Sequence variants of a minibinder against a bacterial methylated-DNA–[protein]-cysteine S-methyltransferase

The target is methylated-DNA–[protein]-cysteine S-methyltransferase from Bacteria, and the binder is a small helical protein.

Target sequence: MANAKLKIDWAKYTPFQQKVYRAILKIPKGRVLTYGQVARKIGSPKAARAIGQAMKQNQDAPAIPCHRVVASNGLGGYSASGGLKRKLKLLKKEGYKK
Starting binder sequence: SNDLSNEEILFEAQELKAMVRQARAEIENGEWGMSPQDAAESFALAADLETSITIVMGSPRPSRRQVRALAAARRALIDKLFDVLDRND

Modelled complex:
Amino acid sequence: MANAKLKIDWAKYTPFQQKVYRAILKIPKGRVLTYGQVARKIGSPKAARAIGQAMKQNQDAPAIPCHRVVASNGLGGYSASGGLKRKLKLLKKEGYKK
Amino acid sequence: SNDLSNEEILFEAQELKAMVRQARAEIENGEWGMSPQDAAESFALAADLETSITIVMGSPRPSRRQVRALAAARRALIDKLFDVLDRND
């Protein structure tokens, strides 16, 4: 009922973007994946840079929750959209602890 | 816990550089509502992280020690920022 993910107009995204965003949609609230982990989940293990680009192009945040994708050692990447304080508040609200 | 490739290390250092720039801007603009002491501590941790970023980005093959120092400096800054959020919320 509160599934805003069903309202995404997927046609505006490339096939690669769709693959990335669908993997990100599977990250549960309170969890994170690294760029490398997303890359492996989509079958493109060397695609971390391309995944970073796809996340910058996300027009449906936070419904596509790119804030749950981090650098291997924490909260790099995707800090520019909505600001770092907002990203950390979202992760804290979702139960992520470092 | 998994070893990163050199490409992944450099990409993540670049993303951390952008993050630190954003953190400094937000603190300087008053968005965090930090005490002068919290801001000073955060800037010191940001400077440590920036040093580690520069070392890693300037090395064609960063050593394990350099990568661990980057991770430690990042953790220190992020832990501080979460501590500030806990006190202000």

Both the structures and the changes in binding described here are computed by a model from predicted interfaces; none has been measured.

The first variant carries F11L + E15Y + E31R + D89Y. In the starting design, Phe11 on helix 1 packs against target Tyr35, Ala48 and Arg49, and Glu15, one turn further on, lies against target Gly77. Glu31, in the loop after the helix, pairs through its backbone with target Lys85, while Asp89 at the chain end only grazes target Lys89 and Lys92. In the presence of F11L + E15Y + E31R + D89Y, predicted binding to the target appears diminished. The model does not settle on a reliable placement for this variant, so no new contacts can be read. One plausible factor is charge: two acids facing a lysine-rich surface are gone, and one has become a base.

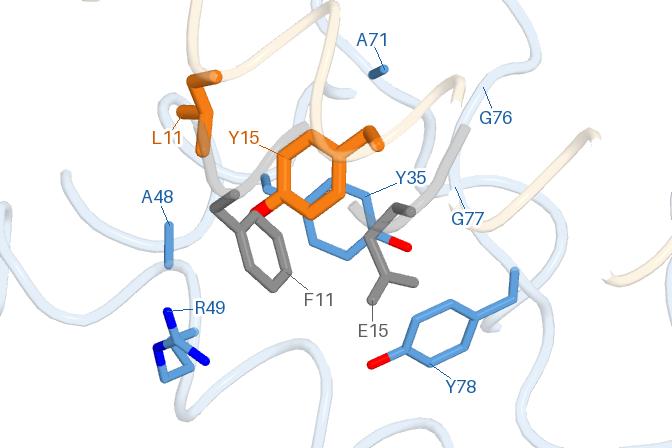
Close-up of F11L and E15Y, with the old side chains in gray, the new ones in orange and the target's residues, including Tyr35, Ala48, Arg49 and Gly77, in blue. The close-ups each come from a single predicted structure, whose polar contacts are dashed; the text goes by what most predictions agree on, which may be fewer bonds.

The second variant, again built on the starting design, combines E15K + F82Q + L85V. Glu15 touches target Gly77 as before. On helix 3, Phe82 packs on target Leu75 and Leu88, and Leu85 covers target Lys85, Leu88 and Lys89. If E15K + F82Q + L85V were made, binding of this binder to the target would probably be severely compromised. The placement is again uncertain. The likely reason is a loss of greasy surface, since Gln is polar and Val is smaller than Leu, though the three substitutions cannot be separated.

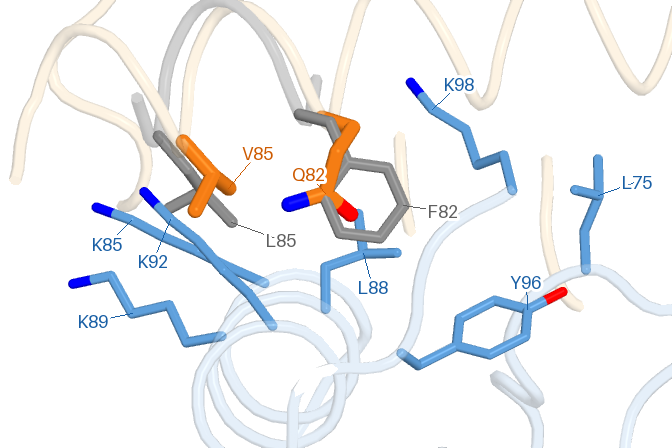
Close-up of F82Q and L85V beside target Leu75, Lys85, Leu88 and Lys89.

Next, L4V + E26M + E31N + D89E is placed on the same starting design. Leu4, in the N-terminal loop, packs on target Ser72. Glu26, near the end of helix 1, hydrogen-bonds through its side chain to the backbone of target Leu84 and Lys85 and also lies against Leu84. Glu31 and Asp89 have the roles already described. Once L4V + E26M + E31N + D89E is in the sequence, predicted affinity will be lower. No dependable pose is available for comparison. Met cannot replace the hydrogen bonds of a carboxylate, which may account for part of the loss.

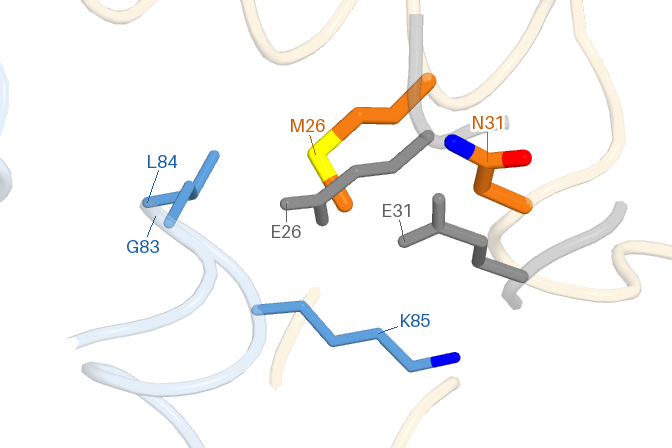
Close-up of E26M and E31N beside target Gly83, Leu84 and Lys85.

A single substitution follows, L16A, in the middle of helix 1, where Leu16 makes only a glancing contact with target Gly76. What L16A does, basically, is boost predicted binding, so it becomes the best design so far and is carried forward. Ala16 has no lasting contact with the target. Elsewhere, Leu4 no longer packs on target Ser72, and Arg74 loses its packing on target Asn73 and its hydrogen bond to that residue's backbone. The contacts therefore do not explain the gain; a smaller side chain may simply fit better here.

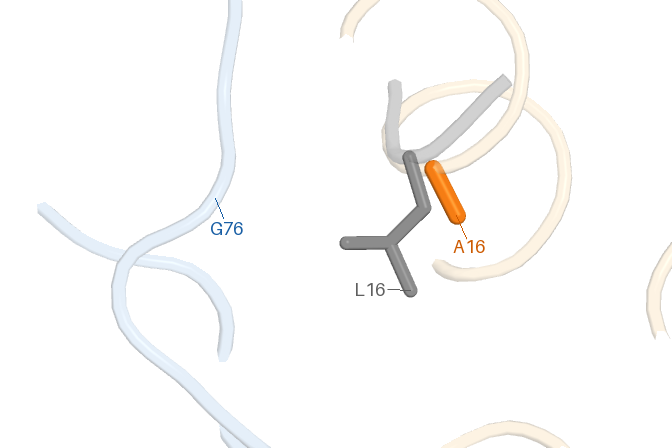
Close-up of L16A beside target Gly76.

D79R is then tested on the Ala16 design. Asp79, on helix 3, has a slight contact with target Lys98. If the binder takes on D79R, its predicted engagement with the target will likely be preserved, and the best design so far is kept. Arg79 finds no stable partner, and Met19 loses its packing on target Gly76. Like charges would not be expected to attract, but the contact given up was already weak.

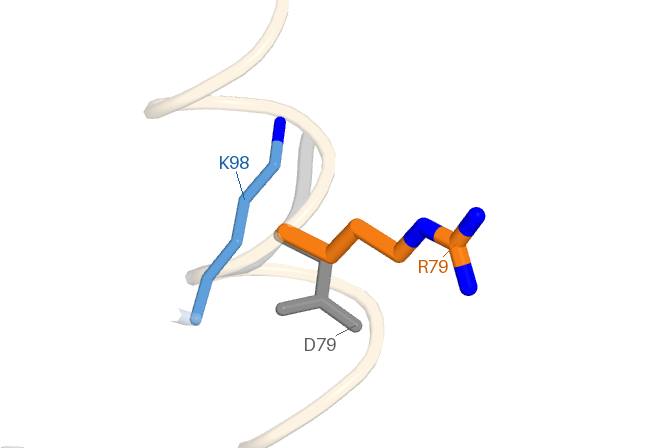
Close-up of D79R beside target Lys98.

The following variant joins E26H + D83Y. Glu26 still bonds to the backbone of target Leu84 and Lys85, and Asp83 on helix 3 lightly meets target Lys97. In the presence of E26H + D83Y, binding to the target appears diminished in the model, and neither substitution is kept. His26 packs on target Lys85 without the former hydrogen bonds, and Tyr83 has no settled contact. Gln22 gains a hydrogen bond to the backbone of target Leu84, while Gln14 loses its bond to target Arg49. Replacing two acids near lysines may weaken the charge match.

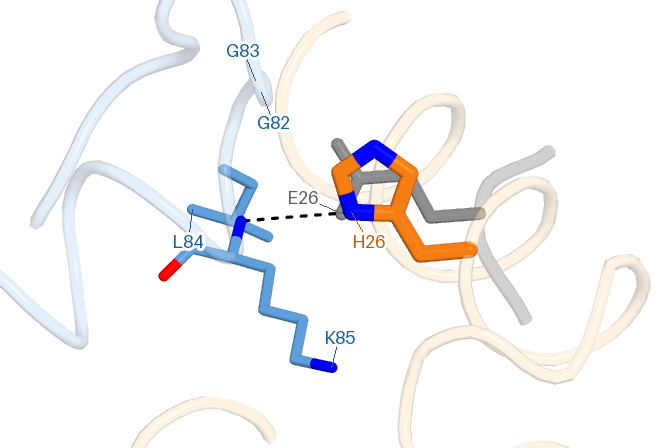
Close-up of E26H beside target Gly83, Leu84 and Lys85.

E12R + E15F + R75E + D89Q comes next. Glu12 packs on target Ala71 and Ser72 and hydrogen-bonds to both the backbone and the side chain of Ser72. Glu15 now bonds to and packs on target Tyr35, Arg75 skims target Asn73, and Asp89 forms a salt bridge with target Lys92. If E12R + E15F + R75E + D89Q were made, binding would probably be badly compromised, according to the prediction. Arg12 merely brushes Ser72, Phe15 packs on target Tyr35 and Ala71, Glu75 lies loosely near target Lys98, and Gln89 contacts nothing consistently. Gln14 also loses its bond to target Arg49. The lost polar contacts probably outweigh the new aromatic packing.

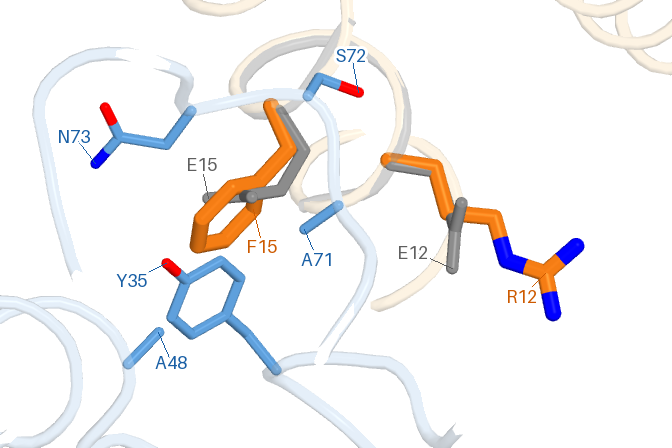
Close-up of E12R and E15F, with the old binder laid onto the new pose, beside target Tyr35, Ala71 and Ser72.

E12D tests the same position alone, starting from Glu12 with its packing and both hydrogen bonds to target Ser72. Once E12D is in the sequence, predicted affinity will be essentially unchanged, so Glu12 stays. Asp12 still packs on target Ala71 and Ser72 and bonds to the Ser72 backbone, losing only the bond to the serine side chain. The acid is shorter but has the same charge, which probably explains the tolerance.

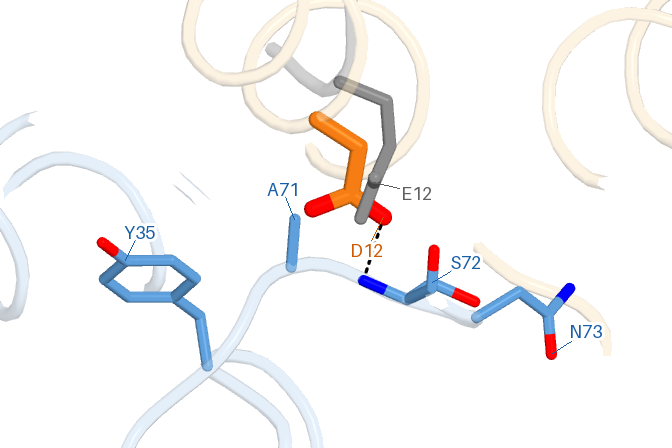
Close-up of E12D beside target Ala71 and Ser72.

Three substitutions then arrive together, Q14E + W32Y + F82M. Gln14 hydrogen-bonds to target Arg49, Trp32 in the loop packs on target Lys85 and Leu88, and Phe82 covers target Leu75, Leu88, Lys92 and Lys97. What Q14E + W32Y + F82M does, basically, is strengthen predicted binding, and all three are carried forward in the best design so far. Glu14 makes a salt bridge with target Arg49, Tyr32 keeps to Lys85, and Met82 retains Leu75, Leu88 and Lys92. Met19 loses target Gly76. The added charge pair may help, but the share of each substitution is unknown.

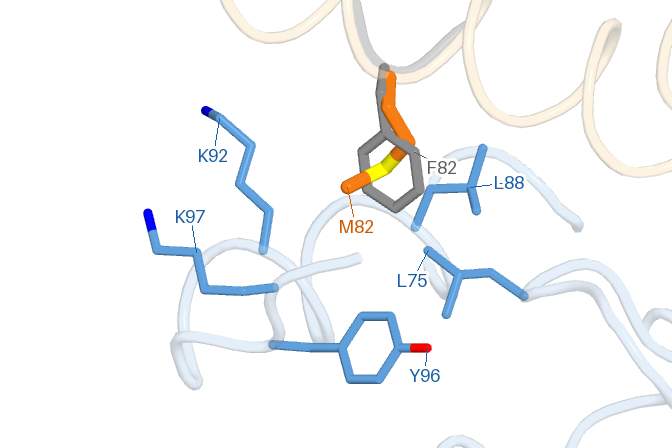
Close-up of F82M beside target Leu75, Leu88, Lys92 and Lys97.

On this new background, L10A + M19V + Y32Q + R74A is tried. Leu10 barely reaches target Arg49, Met19 packs on target Leu84, Tyr32 on target Lys85, and Arg74 on target Ala71. If the binder takes on L10A + M19V + Y32Q + R74A, its engagement with the target will likely be strongly impaired, as computed, and the design is set aside. The pose is too uncertain to give new contacts. Three of the changes shorten side chains and the fourth removes an aromatic ring, so lost packing is a reasonable inference.

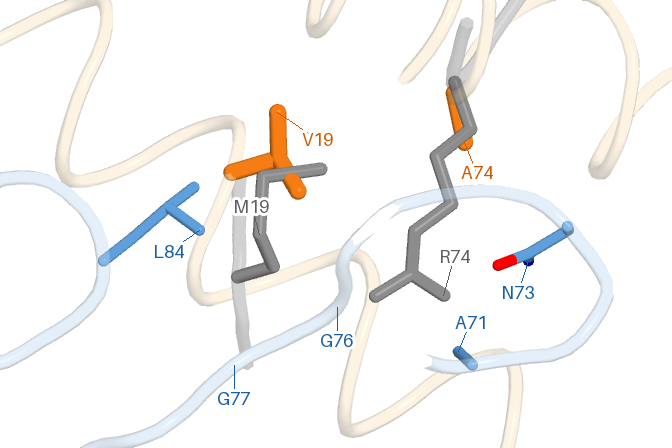
Close-up of M19V and R74A beside target Ala71, Asn73, Gly76 and Leu84.

Y32E + D83E returns to the loop and helix 3. Tyr32 packs on target Lys85, and Asp83 has a faint contact with target Lys98. In the presence of Y32E + D83E, predicted binding appears greatly diminished, and Tyr32 and Asp83 remain. Glu32 scarcely meets Lys85, and Glu83 holds no steady contact. Glu31 trades its backbone bond with Lys85 for a salt bridge, and Gln22 gains a bond to the backbone of target Tyr78. Opposite charge near Lys85 does not seem to make up for the missing aromatic ring.

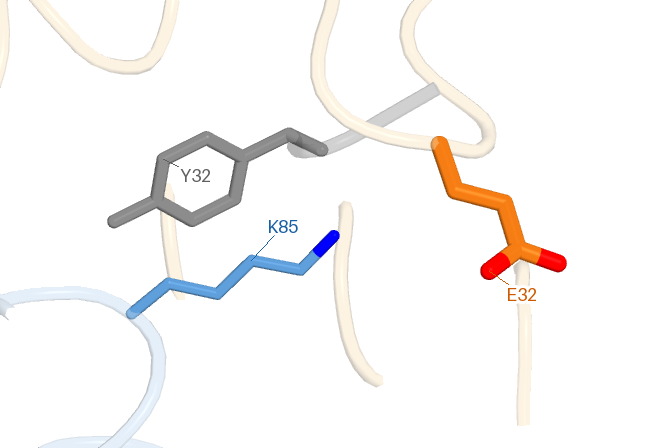
Close-up of Y32E, with the old binder laid onto the new pose, beside target Lys85.

The next variant holds E12R + E14P + I78A + L85V. Glu12 is bonded to target Ser72, Glu14 pairs with target Arg49, Ile78 on helix 3 packs on target Leu75, Gly76, Leu84 and Leu88, and Leu85 covers target Lys85, Leu88 and Lys89. If E12R + E14P + I78A + L85V were made, predicted binding would probably be heavily compromised, and none is adopted. The model gives no trustworthy pose. Proline is poorly suited to the middle of a helix, and the other changes remove an acid and hydrophobic bulk; any of these could contribute.

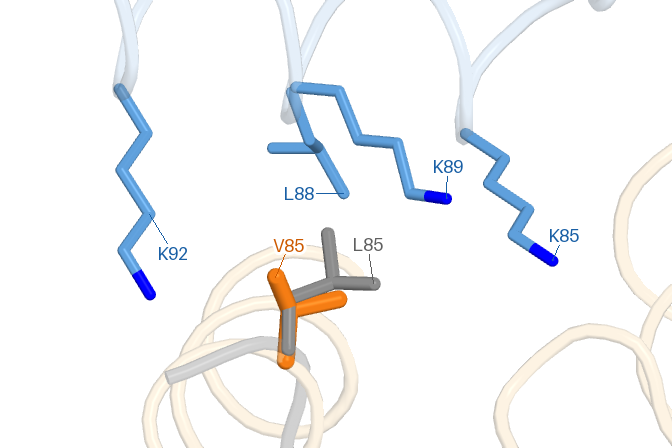
Close-up of L85V beside target Lys85, Leu88 and Lys89.

A18G + I53V affects two residues, on helices 1 and 2, that have no steady target contact. Once A18G + I53V is in the sequence, affinity will be about the same, by prediction, and the best design so far is retained. Neither new residue meets the target, although Arg74 gains packing on and a hydrogen bond to target Asn73. Both substitutions are small and lie off the contact surface, consistent with the result.

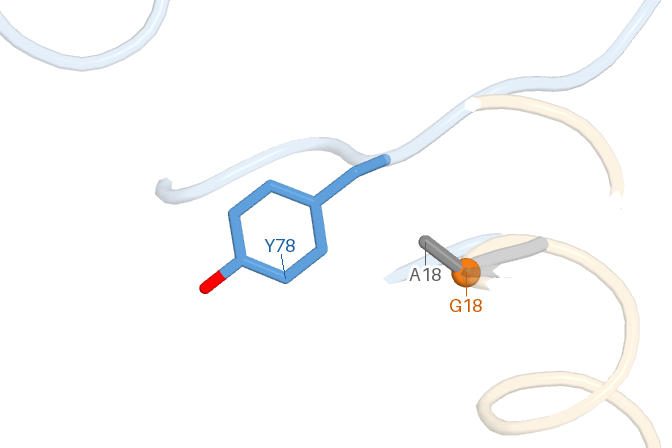
Close-up of A18G beside target Tyr78.

A18G is then made alone, again replacing an alanine without target contact. What A18G does, basically, is leave predicted binding as it was, and it is not adopted here. Gly18 lightly touches target Tyr78. Gln22 gains a bond to the backbone of target Ser79, and Arg75 packs on target Lys98 despite the like charges, while Asp79 gives up its packing on Lys98. These small exchanges may roughly cancel.

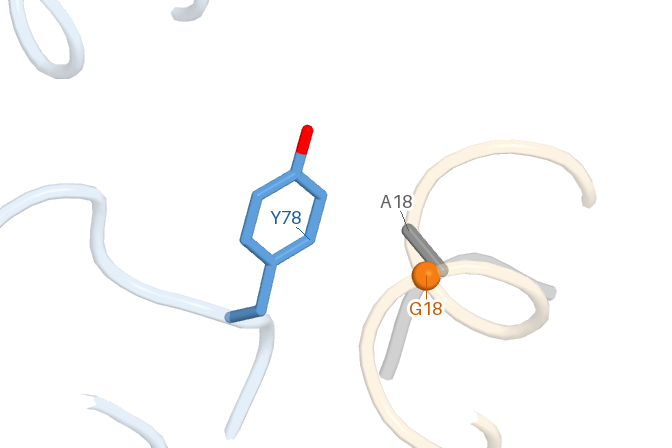
Close-up of A18G, made alone, beside target Tyr78.

L10R replaces a leucine that barely reaches target Arg49. If the binder takes on L10R, its engagement with the target will likely be preserved in the model, and Leu10 stays. Arg10 has the same slight contact. Leu4 returns to target Ser72 and Arg74 to target Asn73, but Glu15 loses its hydrogen bond to target Tyr35. Position 10 probably sits too far to the edge for its side chain to matter much.

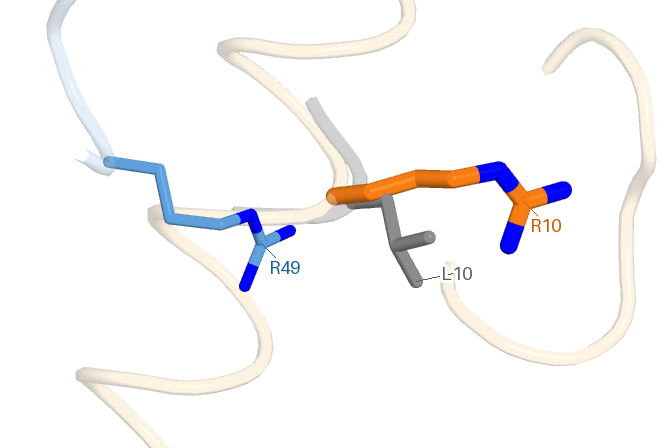
Close-up of L10R beside target Arg49.

N2P + A18G + M57L + M82F is built on the best design so far. Asn2, Ala18 and Met57 have no steady target contact, whereas Met82 packs on target Leu75, Leu88 and Lys92. In the presence of N2P + A18G + M57L + M82F, predicted binding to the target appears enhanced, and all four are carried forward. Pro2 grazes target Arg40, Phe82 keeps Leu75 and Leu88, and Leu4 again packs on Ser72, while Glu15 loses its bond to Tyr35. The contacts do not clearly explain the gain. A18G was neutral alone, but the other three are not separated.

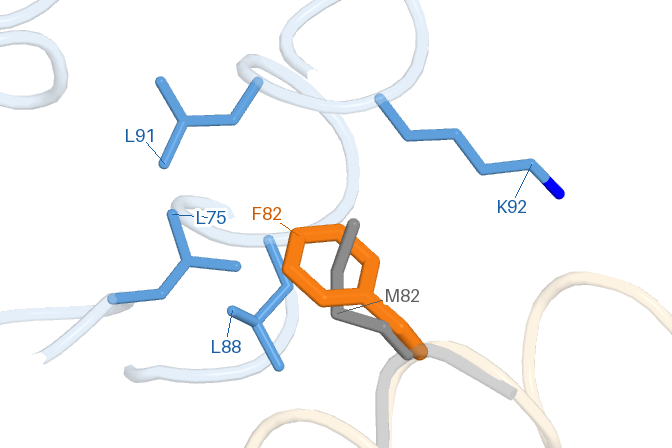
Close-up of M82F beside target Leu75, Leu88 and Lys92.

A16T + I78M is added to that design. Ala16 has no steady contact, and Ile78 packs on target Leu75, Leu84 and Leu88. If A16T + I78M were made, binding would probably be improved, the model suggests, and both are kept. Thr16 still meets nothing consistently, while Met78 packs on Leu75, Gly76 and Leu84. Glu15 exchanges its packing on Tyr35 for a salt bridge with target Lys56, and Arg74 packs on target Ala71 and bonds to the backbone of Ser72. The added polar contacts may help, but neither substitution can claim the gain.

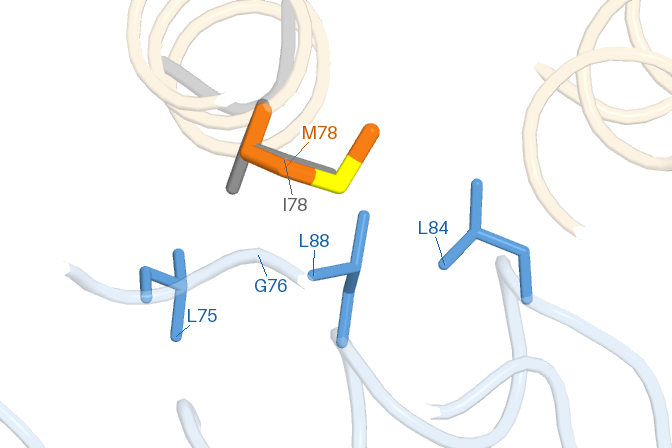
Close-up of I78M beside target Leu75, Gly76, Leu84 and Leu88.

This last variant is the best design overall, with predicted binding far stronger than that of the starting design.

Final binder sequence: SPDLSNEEILFEAEETKGMVRQARAEIENGEYGMSPQDAAESFALAADLETSITIVLGSPRPSRRQVRALAAARRALMDKLFDVLDRND

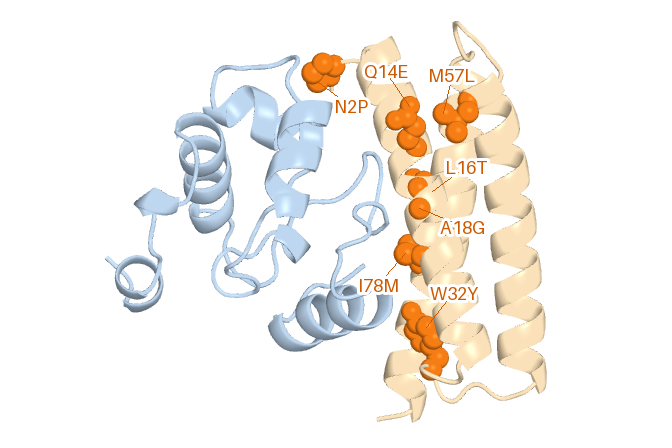
The whole final complex, with the target in pale blue, the binder in pale orange and the side chains that differ from the start as orange spheres.

Taken together, the predictions favor a binder that meets this target with two helices and the loop after the first. On helix 1, position 11 holds an aromatic residue against target Tyr35, Ala48, Arg49 and Gly52. Position 12 wants an acid for target Ser72: Asp serves about as well as Glu, while Arg appears only in strongly weakened combinations. Glu14 suits target Arg49, and Glu15 can reach target Lys56; Tyr, Lys and Phe at 15 all occur in losing combinations. Met19 packs on target Leu84, and Glu26 bonds to the backbone beside it. In the loop, position 32 favors an aromatic ring over target Lys85, with Trp and Tyr both workable and Gln and Glu found only in losing combinations.

On helix 3, positions 78, 82 and 85 need hydrophobic side chains for the patch around target Leu75, Leu84 and Leu88. Met or Ile serves at 78 and Phe or Met at 82, while Leu85 looks preferable to Val, which twice accompanies large losses. Arg74 reaches target Ala71 and Ser72. Asp83, Asp86 and Asp89 suit the lysines at target positions 92 and 98, though position 79 tolerates a reversed charge. Small residues are acceptable at 16 and 18, and position 10 is permissive. What the predictions advise against is trimming the hydrophobic patch, or stripping acids that face target lysines, Arg49 or Ser72. Most of these cautions come from substitutions made together, so they remain tendencies rather than isolated effects.